# Fitting a nanobody to the acidic loops of an HNH endonuclease

How does a protein grip a surface where negative charges sit beside exposed hydrophobic side chains? This site on an HNH endonuclease from Pseudomonadota posed that problem. Its loops held glutamates, which are costly to pull out of water, alongside nonpolar residues that are favorable to bury. All structures and binding outcomes here were predicted by computer, and none was measured in an experiment.

The target sequence: MDICKRYTRKVSVKNANGTSDLKCKCGSWIAHWEKYSEEEAVFCCVEGCLEEAEHGAHVVISKTGLNDPEKHFYIVPMCHKHNIQRGKEFVVNAETAFVWANKAKTCDR

The starting nanobody: DVQLQASGGGSVQAGGSLRLSCVASQNISRFYIMGWYRQVPGSQRERVALIGDDGISYAGSVEGRFTISRDNAKNSIYLQMNNLKPEDSAVYYCRAFRYFSYWGQGTQVTVSS

Computed backbone of the complex, before any changes:
């Protein structure tokens, strides 16, 4: 299972914040994302947004007929405005790094 | 590595105009976002204007007076600064972003009353 996944197309996600509030050993979810994506979390990943990334938001990929039958939680960088819209669906930019949110299999391992 | 060269700064009286240029060493179509930031000594660098494929964003203090633009053929972005005020005096930096940030040196803008 890849800890970090990227797609060449834009991806629909659902904001899953509030399903876990536990911190990982990385110190924050945005730090967790930077570690495993090997990228800088500078801008919000939501299509059309030019706001700075302030949070590592929990998301699930919202697609009919996905090849992800277990529906893992991922971390993506979001601005405050998008991060607080729990349960909302957004389209994120192509090549957005999806970092697995499983602490036992990532930063606590 | 990406190199950014900012130019066009100078001294101008309040109410005047300046146009900043930032030339990239690589094709700027590769960057998700480019933009301008400014810094006064002793303060943090602050966002002035950003341009991406899907939009433009301005800081509230410059909206209506500054215009950011992009010319892919010249590998450049520009900042047209109109109705300049003394509080616009700062070093202006350009930034290009894809996965990581790249910064230009900076160009001094001084607005006298």
């Amino acid at each position: 299972m890849d800890i970090c996944k990227r797609y060449t197309r834009k991806v629909s996600v659902k904001n899953a914040n509030g399903t876990s509030d536990l911190k990982c050993k990385c110190g924050s979810w945005i730090a967790h994302w930077e570690k495993y994506s090997e990228e800088e979390a500078v801008f919000c990943c939501v299509e059309g947004c030019l706001e700075e990334a302030e949070h590592g938001a929990h998301v699930v990929i919202s697609k009919t007929g996905l090849n992800d039958p277990e529906k893992h939680f991922y971390i993506v960088p979001m601005c405050h405005k998008h991060n607080i819209q729990r349960g909302k669906e957004f389209v994120v930019n192509a090549e957005t790094a999806f970092v697995w949110a499983n602490k036992a299999k990532t930063c606590d391992r | 590595d990406v190199q950014l060269q900012a130019s066009g700064g100078g001294s101008v009286q309040a109410g005047g105009s300046l146009r900043l240029s930032c030339v990239a060493s690589q094709n700027i179509s590769r960057f998700y976002i480019m933009g301008w930031y400014r810094q006064v000594p002793g303060s943090q660098r602050e966002r002035v204007a950003l341009i991406g494929d899907d939009g433009i964003s301005y800081a509230g203090s410059v909206e209506g007076r500054f215009t950011i633009s992009r010319d892919n053929a010249k590998n450049s972005i520009y900042l047209q600064m109109n109705n300049l005020k003394p509080e616009d005096s700062a070093v202006y930096y350009c930034r290009a972003f894809r996965y990581f940030s790249y910064w230009g040196q900076g160009t001094q803008v001084t607005v006298s009353s």

Numbering runs sequentially along each chain, without an antibody scheme. In the starting model, binder I33 in CDR1, L50 and S57 in CDR2, and F97 in CDR3 covered a hydrophobic patch formed by target V42, F43 and L50. Further along CDR3, binder Y99, F100 and S101 lay against the target's acidic stretch of E38, E39 and E40. Each round mutated the best design so far.

## The hydrophobic patch and its rim

In round 1, I33→V was predicted to be tolerated. The shorter side chain still rested against target F43 and L50, although binder F100 lost its contact with target E40. Isoleucine's extra carbon seemed dispensable, but removing it brought no gain, so I33 stayed.

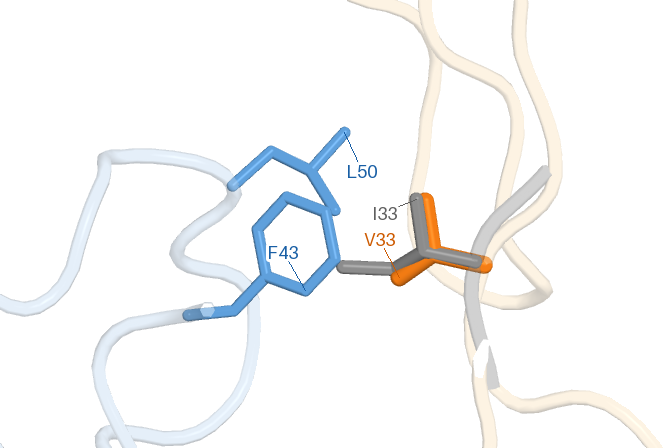
Binder I33→V, with the old side chain in gray, the new one in orange, and target F43 and L50 in blue. Dashes in these pictures mark polar contacts in a single prediction; a bond that most other predictions lack is treated as absent in the text.

Round 2 tried F97→Y and left the modelled interaction about as strong as before. The ring stayed on target V42 and F43, and the tyrosine added a hydrogen bond to the backbone of target E40. Binder R95 also gained a salt bridge to that glutamate, while binder F100 lost contact with it. The new polar contacts brought no net benefit, and the mutation was set aside.

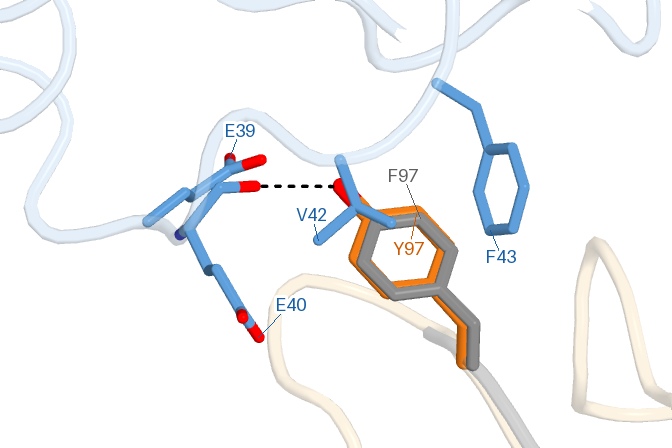
Binder F97→Y beside target E39, E40, V42 and F43.

The combination of Y32→F, D54→G and S101→A in round 3 was predicted to be damaging. Binder Y32 had only grazed target A94 and E95, D54 had sat near the like-charged target E47, and S101 had hydrogen-bonded to target E40. The variant could not be placed reliably and was dropped. Losing the serine hydroxyl may have mattered, but the three effects could not be separated.

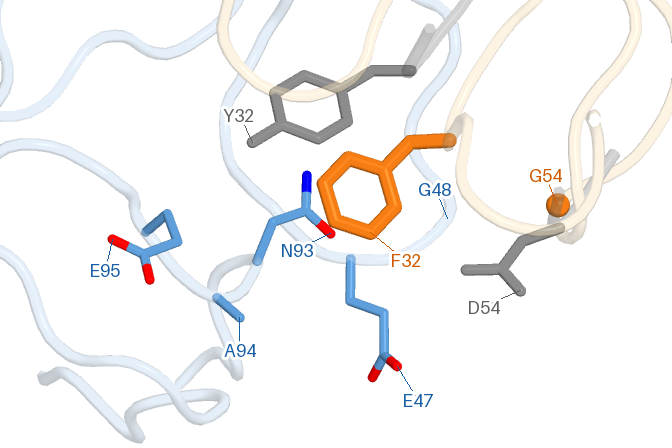
Binder Y32→F and D54→G with target E47, G48, N93, A94 and E95.

Round 4 brought in I33→F, I56→W and S57→M, and the modelled interaction got weaker. All three original residues had touched target L50, though I56 only lightly, and I33 had also met target F43. Larger side chains may have crowded this patch, but there was no dependable binding geometry to confirm it. The starting design remained the best so far.

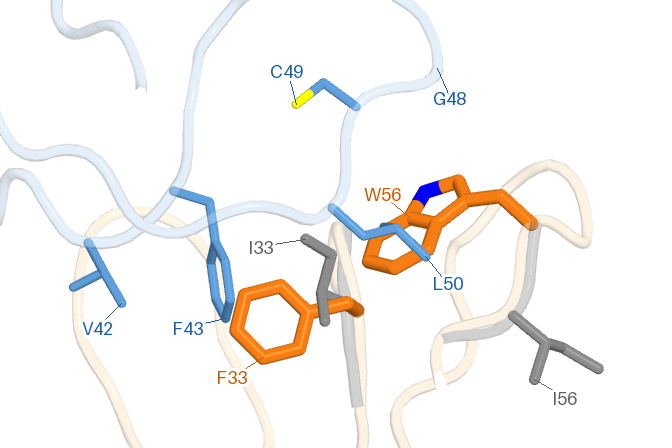
Binder I33→F and I56→W, laid onto the earlier design's pose, near target V42, F43 and L50.

## CDR3, CDR1 and the acidic stretch

Y99→E, in round 5, was predicted to be severely damaging. The tyrosine had leaned on target E39 while its backbone hydrogen-bonded to that of target E40. With glutamate there, the nanobody found no well-defined position. A likely explanation was repulsion from placing a negative charge among the target's own.

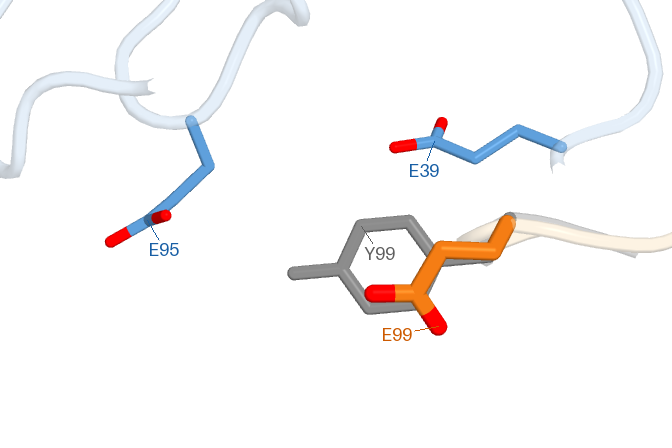
Binder Y99→E near target E39 and E95.

Round 6 paired Y32→A with S101→W, and the modelled interaction became much weaker. Binder Y32 had made only marginal contact, whereas S101 had bonded to target E40 through both backbone and side chain. Tryptophan may have been too bulky for that spot, but the complex was too uncertain to show this, and removing the ring at 32 could also have contributed.

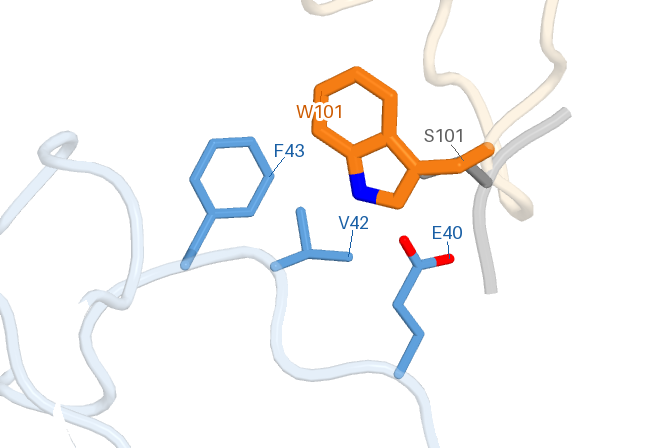
Binder S101→W alongside target E40, V42 and F43.

In round 7, F97→E was predicted to do heavy damage. It replaced the ring covering target V42 and F43 with a carboxylate, and no convincing bound arrangement emerged. A charged group was probably a poor partner for those nonpolar side chains, especially near target E40. Like the previous two variants, this one was discarded.

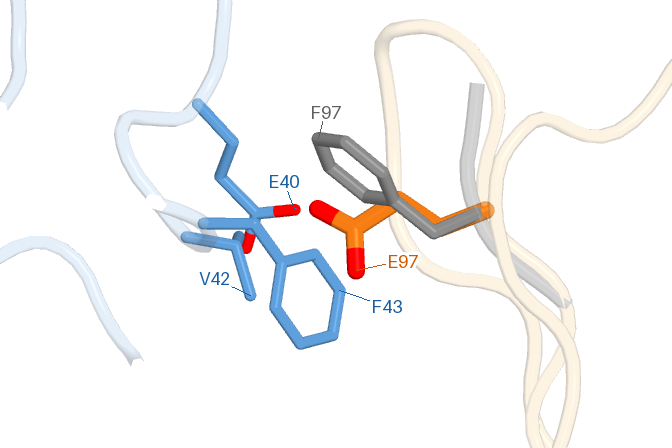
Binder F97→E, superimposed on the earlier design's pose, with target E40, V42 and F43.

With Y99→R in round 8, the modelled interaction got much stronger. Arginine kept the backbone hydrogen bond to target E40 and the packing against E39, and it added salt bridges to target E39 and E95. It also lay against target R6, a like charge whose cost was apparently outweighed.

Together with the glutamate result, this suggested that charge mattered greatly at binder position 99. Arginine's long stem could take over some of the ring's packing while its positive tip reached the carboxylates. The R99 variant became the best design so far.

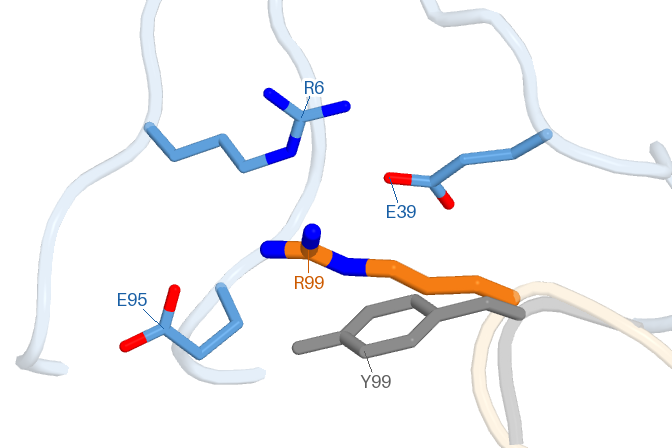
Binder Y99→R among target R6, E39 and E95.

Round 9 added Y32→R and F97→H, a pair predicted to be advantageous. In the R99 design, binder Y32 had touched and hydrogen-bonded to target N93. Arginine bonded instead to the backbone of target C44 and C49, a natural role for a side chain rich in hydrogen-bond donors. Histidine kept a ring against target V42 and F43.

Elsewhere, binder D54 gained a hydrogen bond to the backbone of target G48, and binder S101 lost its side-chain bond to target E40. Neither mutation could be credited alone, and both were carried forward.

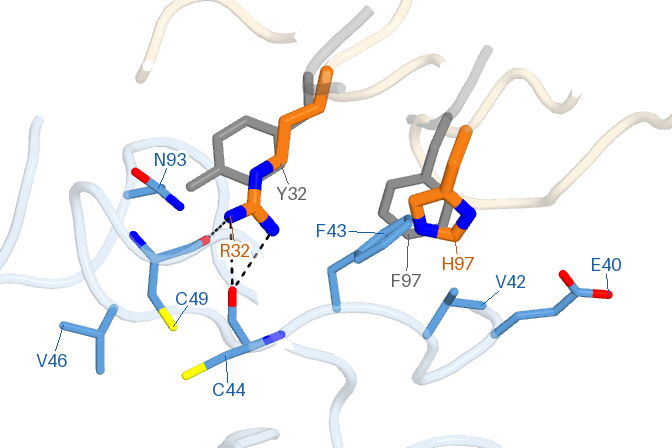
Binder Y32→R and F97→H with target residues including V42, F43, C44, C49 and N93.

F100→R and S101→W together made the modelled interaction far weaker in round 10. Binder F100 had lain across target E39 and E40, with the backbone of S101 bonded to E40. The variant had no reliable placement and was rejected. Added positive charge was therefore no guarantee of success near these glutamates, although the tryptophan, shared with round 6, may have been responsible.

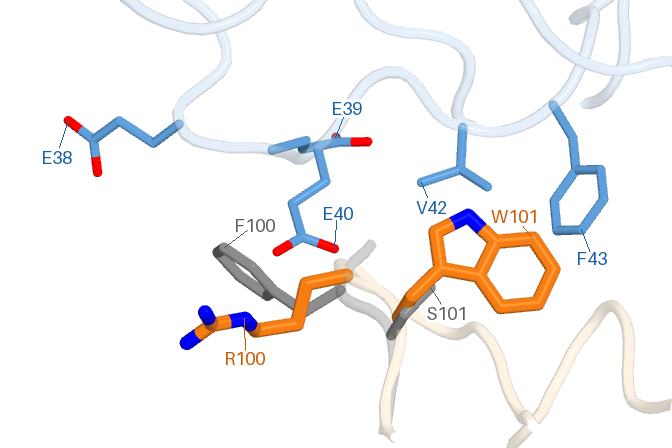
Binder F100→R and S101→W, overlaid on the earlier design's pose, near target E38, E39 and E40.

## CDR1 and its partners across the interface

Round 11 combined R32→K, I33→T and S101→D and was predicted to be highly damaging. No trustworthy complex emerged, leaving only the old contacts as a guide. Lysine might not reproduce arginine's bonds to the backbone of target C44 and C49, threonine brought polarity to target F43 and L50, and aspartate put a negative charge near target E40. Any of these could have hurt, and none was kept.

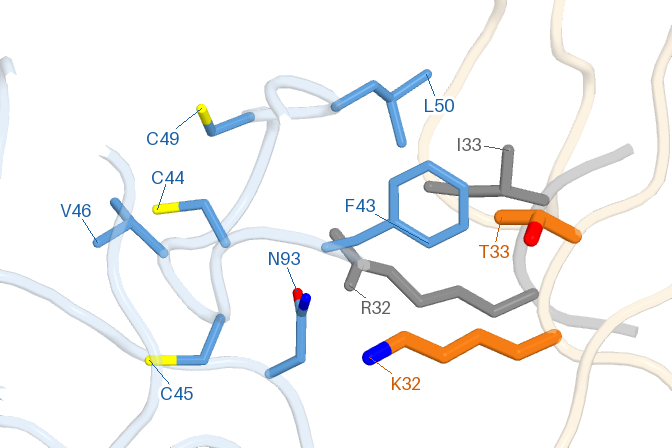
Binder R32→K and I33→T near target F43, C44, C49, L50 and N93.

When round 12 tested I33→F alone, the modelled interaction weakened sharply. Phenylalanine still contacted target F43 and L50, but binder R32 lost its bond to the backbone of target C49, and binder F100 lost contact with target E40. Since valine had been tolerated earlier, the larger ring plausibly disturbed how the surrounding loops sat. Isoleucine was retained.

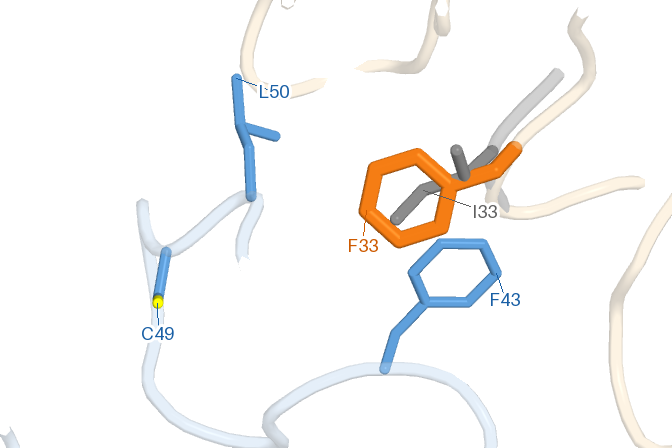
Binder I33→F with target F43, C49 and L50.

The round 13 mutations, R32→K, R99→N and F100→L, were predicted to be very damaging. Lysine made no consistent target contact, and leucine only brushed target E38 and E40. Asparagine preserved the backbone bond to target E40 and the packing on E39, but lost the salt bridges to target E39 and E95. New contacts from binder R47 to target E52 and binder S101 to target E40 did not compensate, so the best design so far stood.

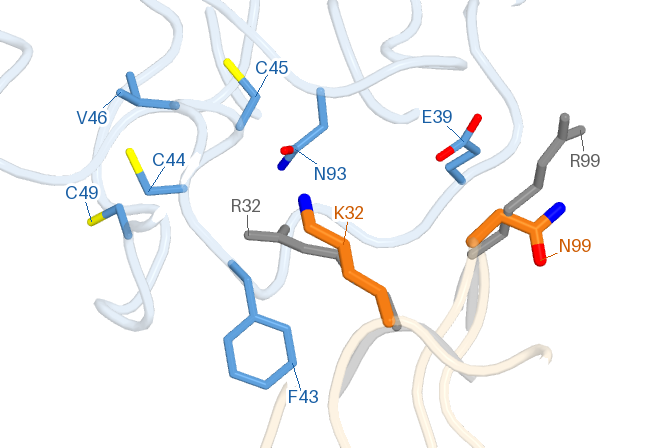
Binder R99→N and R32→K with target residues including E39, C44, C49 and N93.

## CDR2 and position 100 of CDR3

In round 14, S57→T and F100→L were predicted to be tolerated. Threonine stayed against target L50, leucine covered target E39 and E40, and binder H97 picked up a contact with target E40. The pair was not adopted, but it suggested that the loss in round 13 owed more to replacing one or both arginines than to the leucine.

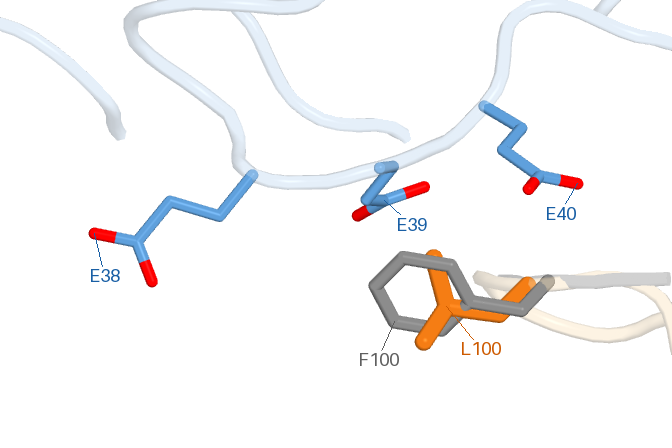
Binder F100→L beside target E38, E39 and E40.

Round 15 introduced D54→N, G55→S and R98→Y, and the modelled interaction grew stronger. Serine settled against target L50, which glycine had hardly reached. Asparagine gave up the aspartate's packing and hydrogen bond at target G48, while tyrosine, like the arginine before it, only skimmed target E95. Binder R32 gained contact with target N93.

Better coverage of target L50 or removal of a negative charge near an acidic surface may have helped, but the contacts did not clearly explain the gain. All three mutations were carried forward.

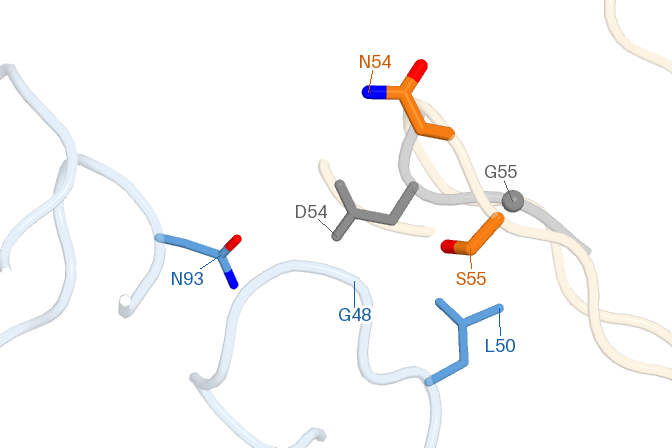
Binder D54→N and G55→S with target G48, L50 and N93.

F100→H in round 16 left the strength of the modelled interaction essentially unchanged. Histidine remained against target E39 and traded packing on target E40 for a hydrogen bond to the backbone of target E38. The exchange appeared to be even, and phenylalanine stayed.

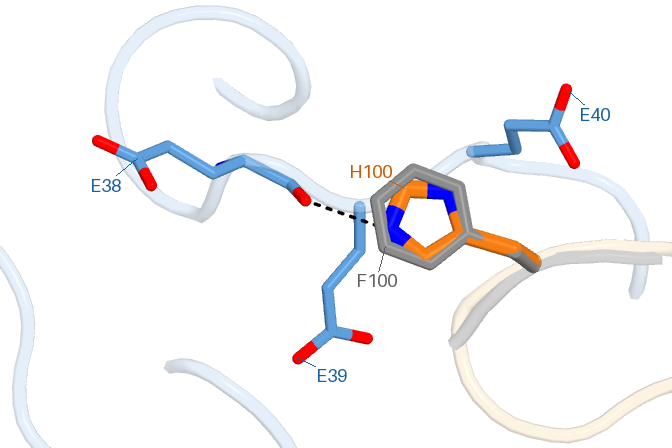
Binder F100→H next to target E38, E39 and E40.

## The whole interface

The best design overall came from round 15 and carried Y32→R, D54→N, G55→S, F97→H, R98→Y and Y99→R. Its modelled interaction was much stronger than that of the starting nanobody, and its interface was predicted with confidence.

Its sequence: DVQLQASGGGSVQAGGSLRLSCVASQNISRFRIMGWYRQVPGSQRERVALIGDNSISYAGSVEGRFTISRDNAKNSIYLQMNNLKPEDSAVYYCRAHYRFSYWGQGTQVTVSS

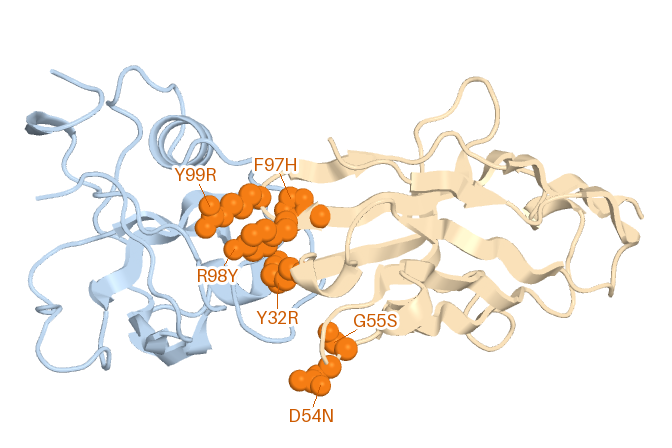
The final complex, with the target in pale blue, the binder in pale orange, and side chains that differ from the start as orange spheres.

Most clearly, the predictions favored arginine at binder position 99, pairing with target E39 and E95 while the backbones of binder residues 99 and 101 held target E40. Binder position 100 was more permissive, accepting phenylalanine, histidine or, alongside S57→T, leucine.

Over the target's V42, F43 and L50, they favored a ring at binder 97, whether phenylalanine, tyrosine or histidine, and a modest branched hydrophobe, isoleucine or valine, at 33. Binder L50 and small side chains at 55 and 57 completed that cover. Arginine at binder 32 reached the backbone of target C44, although its benefit, like that of the CDR2 changes, was seen only in combination.

The predictions argued against glutamate at binder 97 or 99 and phenylalanine at 33. Keeping serine at 101 also looked prudent, since every variant that replaced it fared worse, though none changed it alone. Overall, they favored a binder that placed positive charge within reach of the target's glutamates and covered the neighboring hydrophobic patch without crowding it.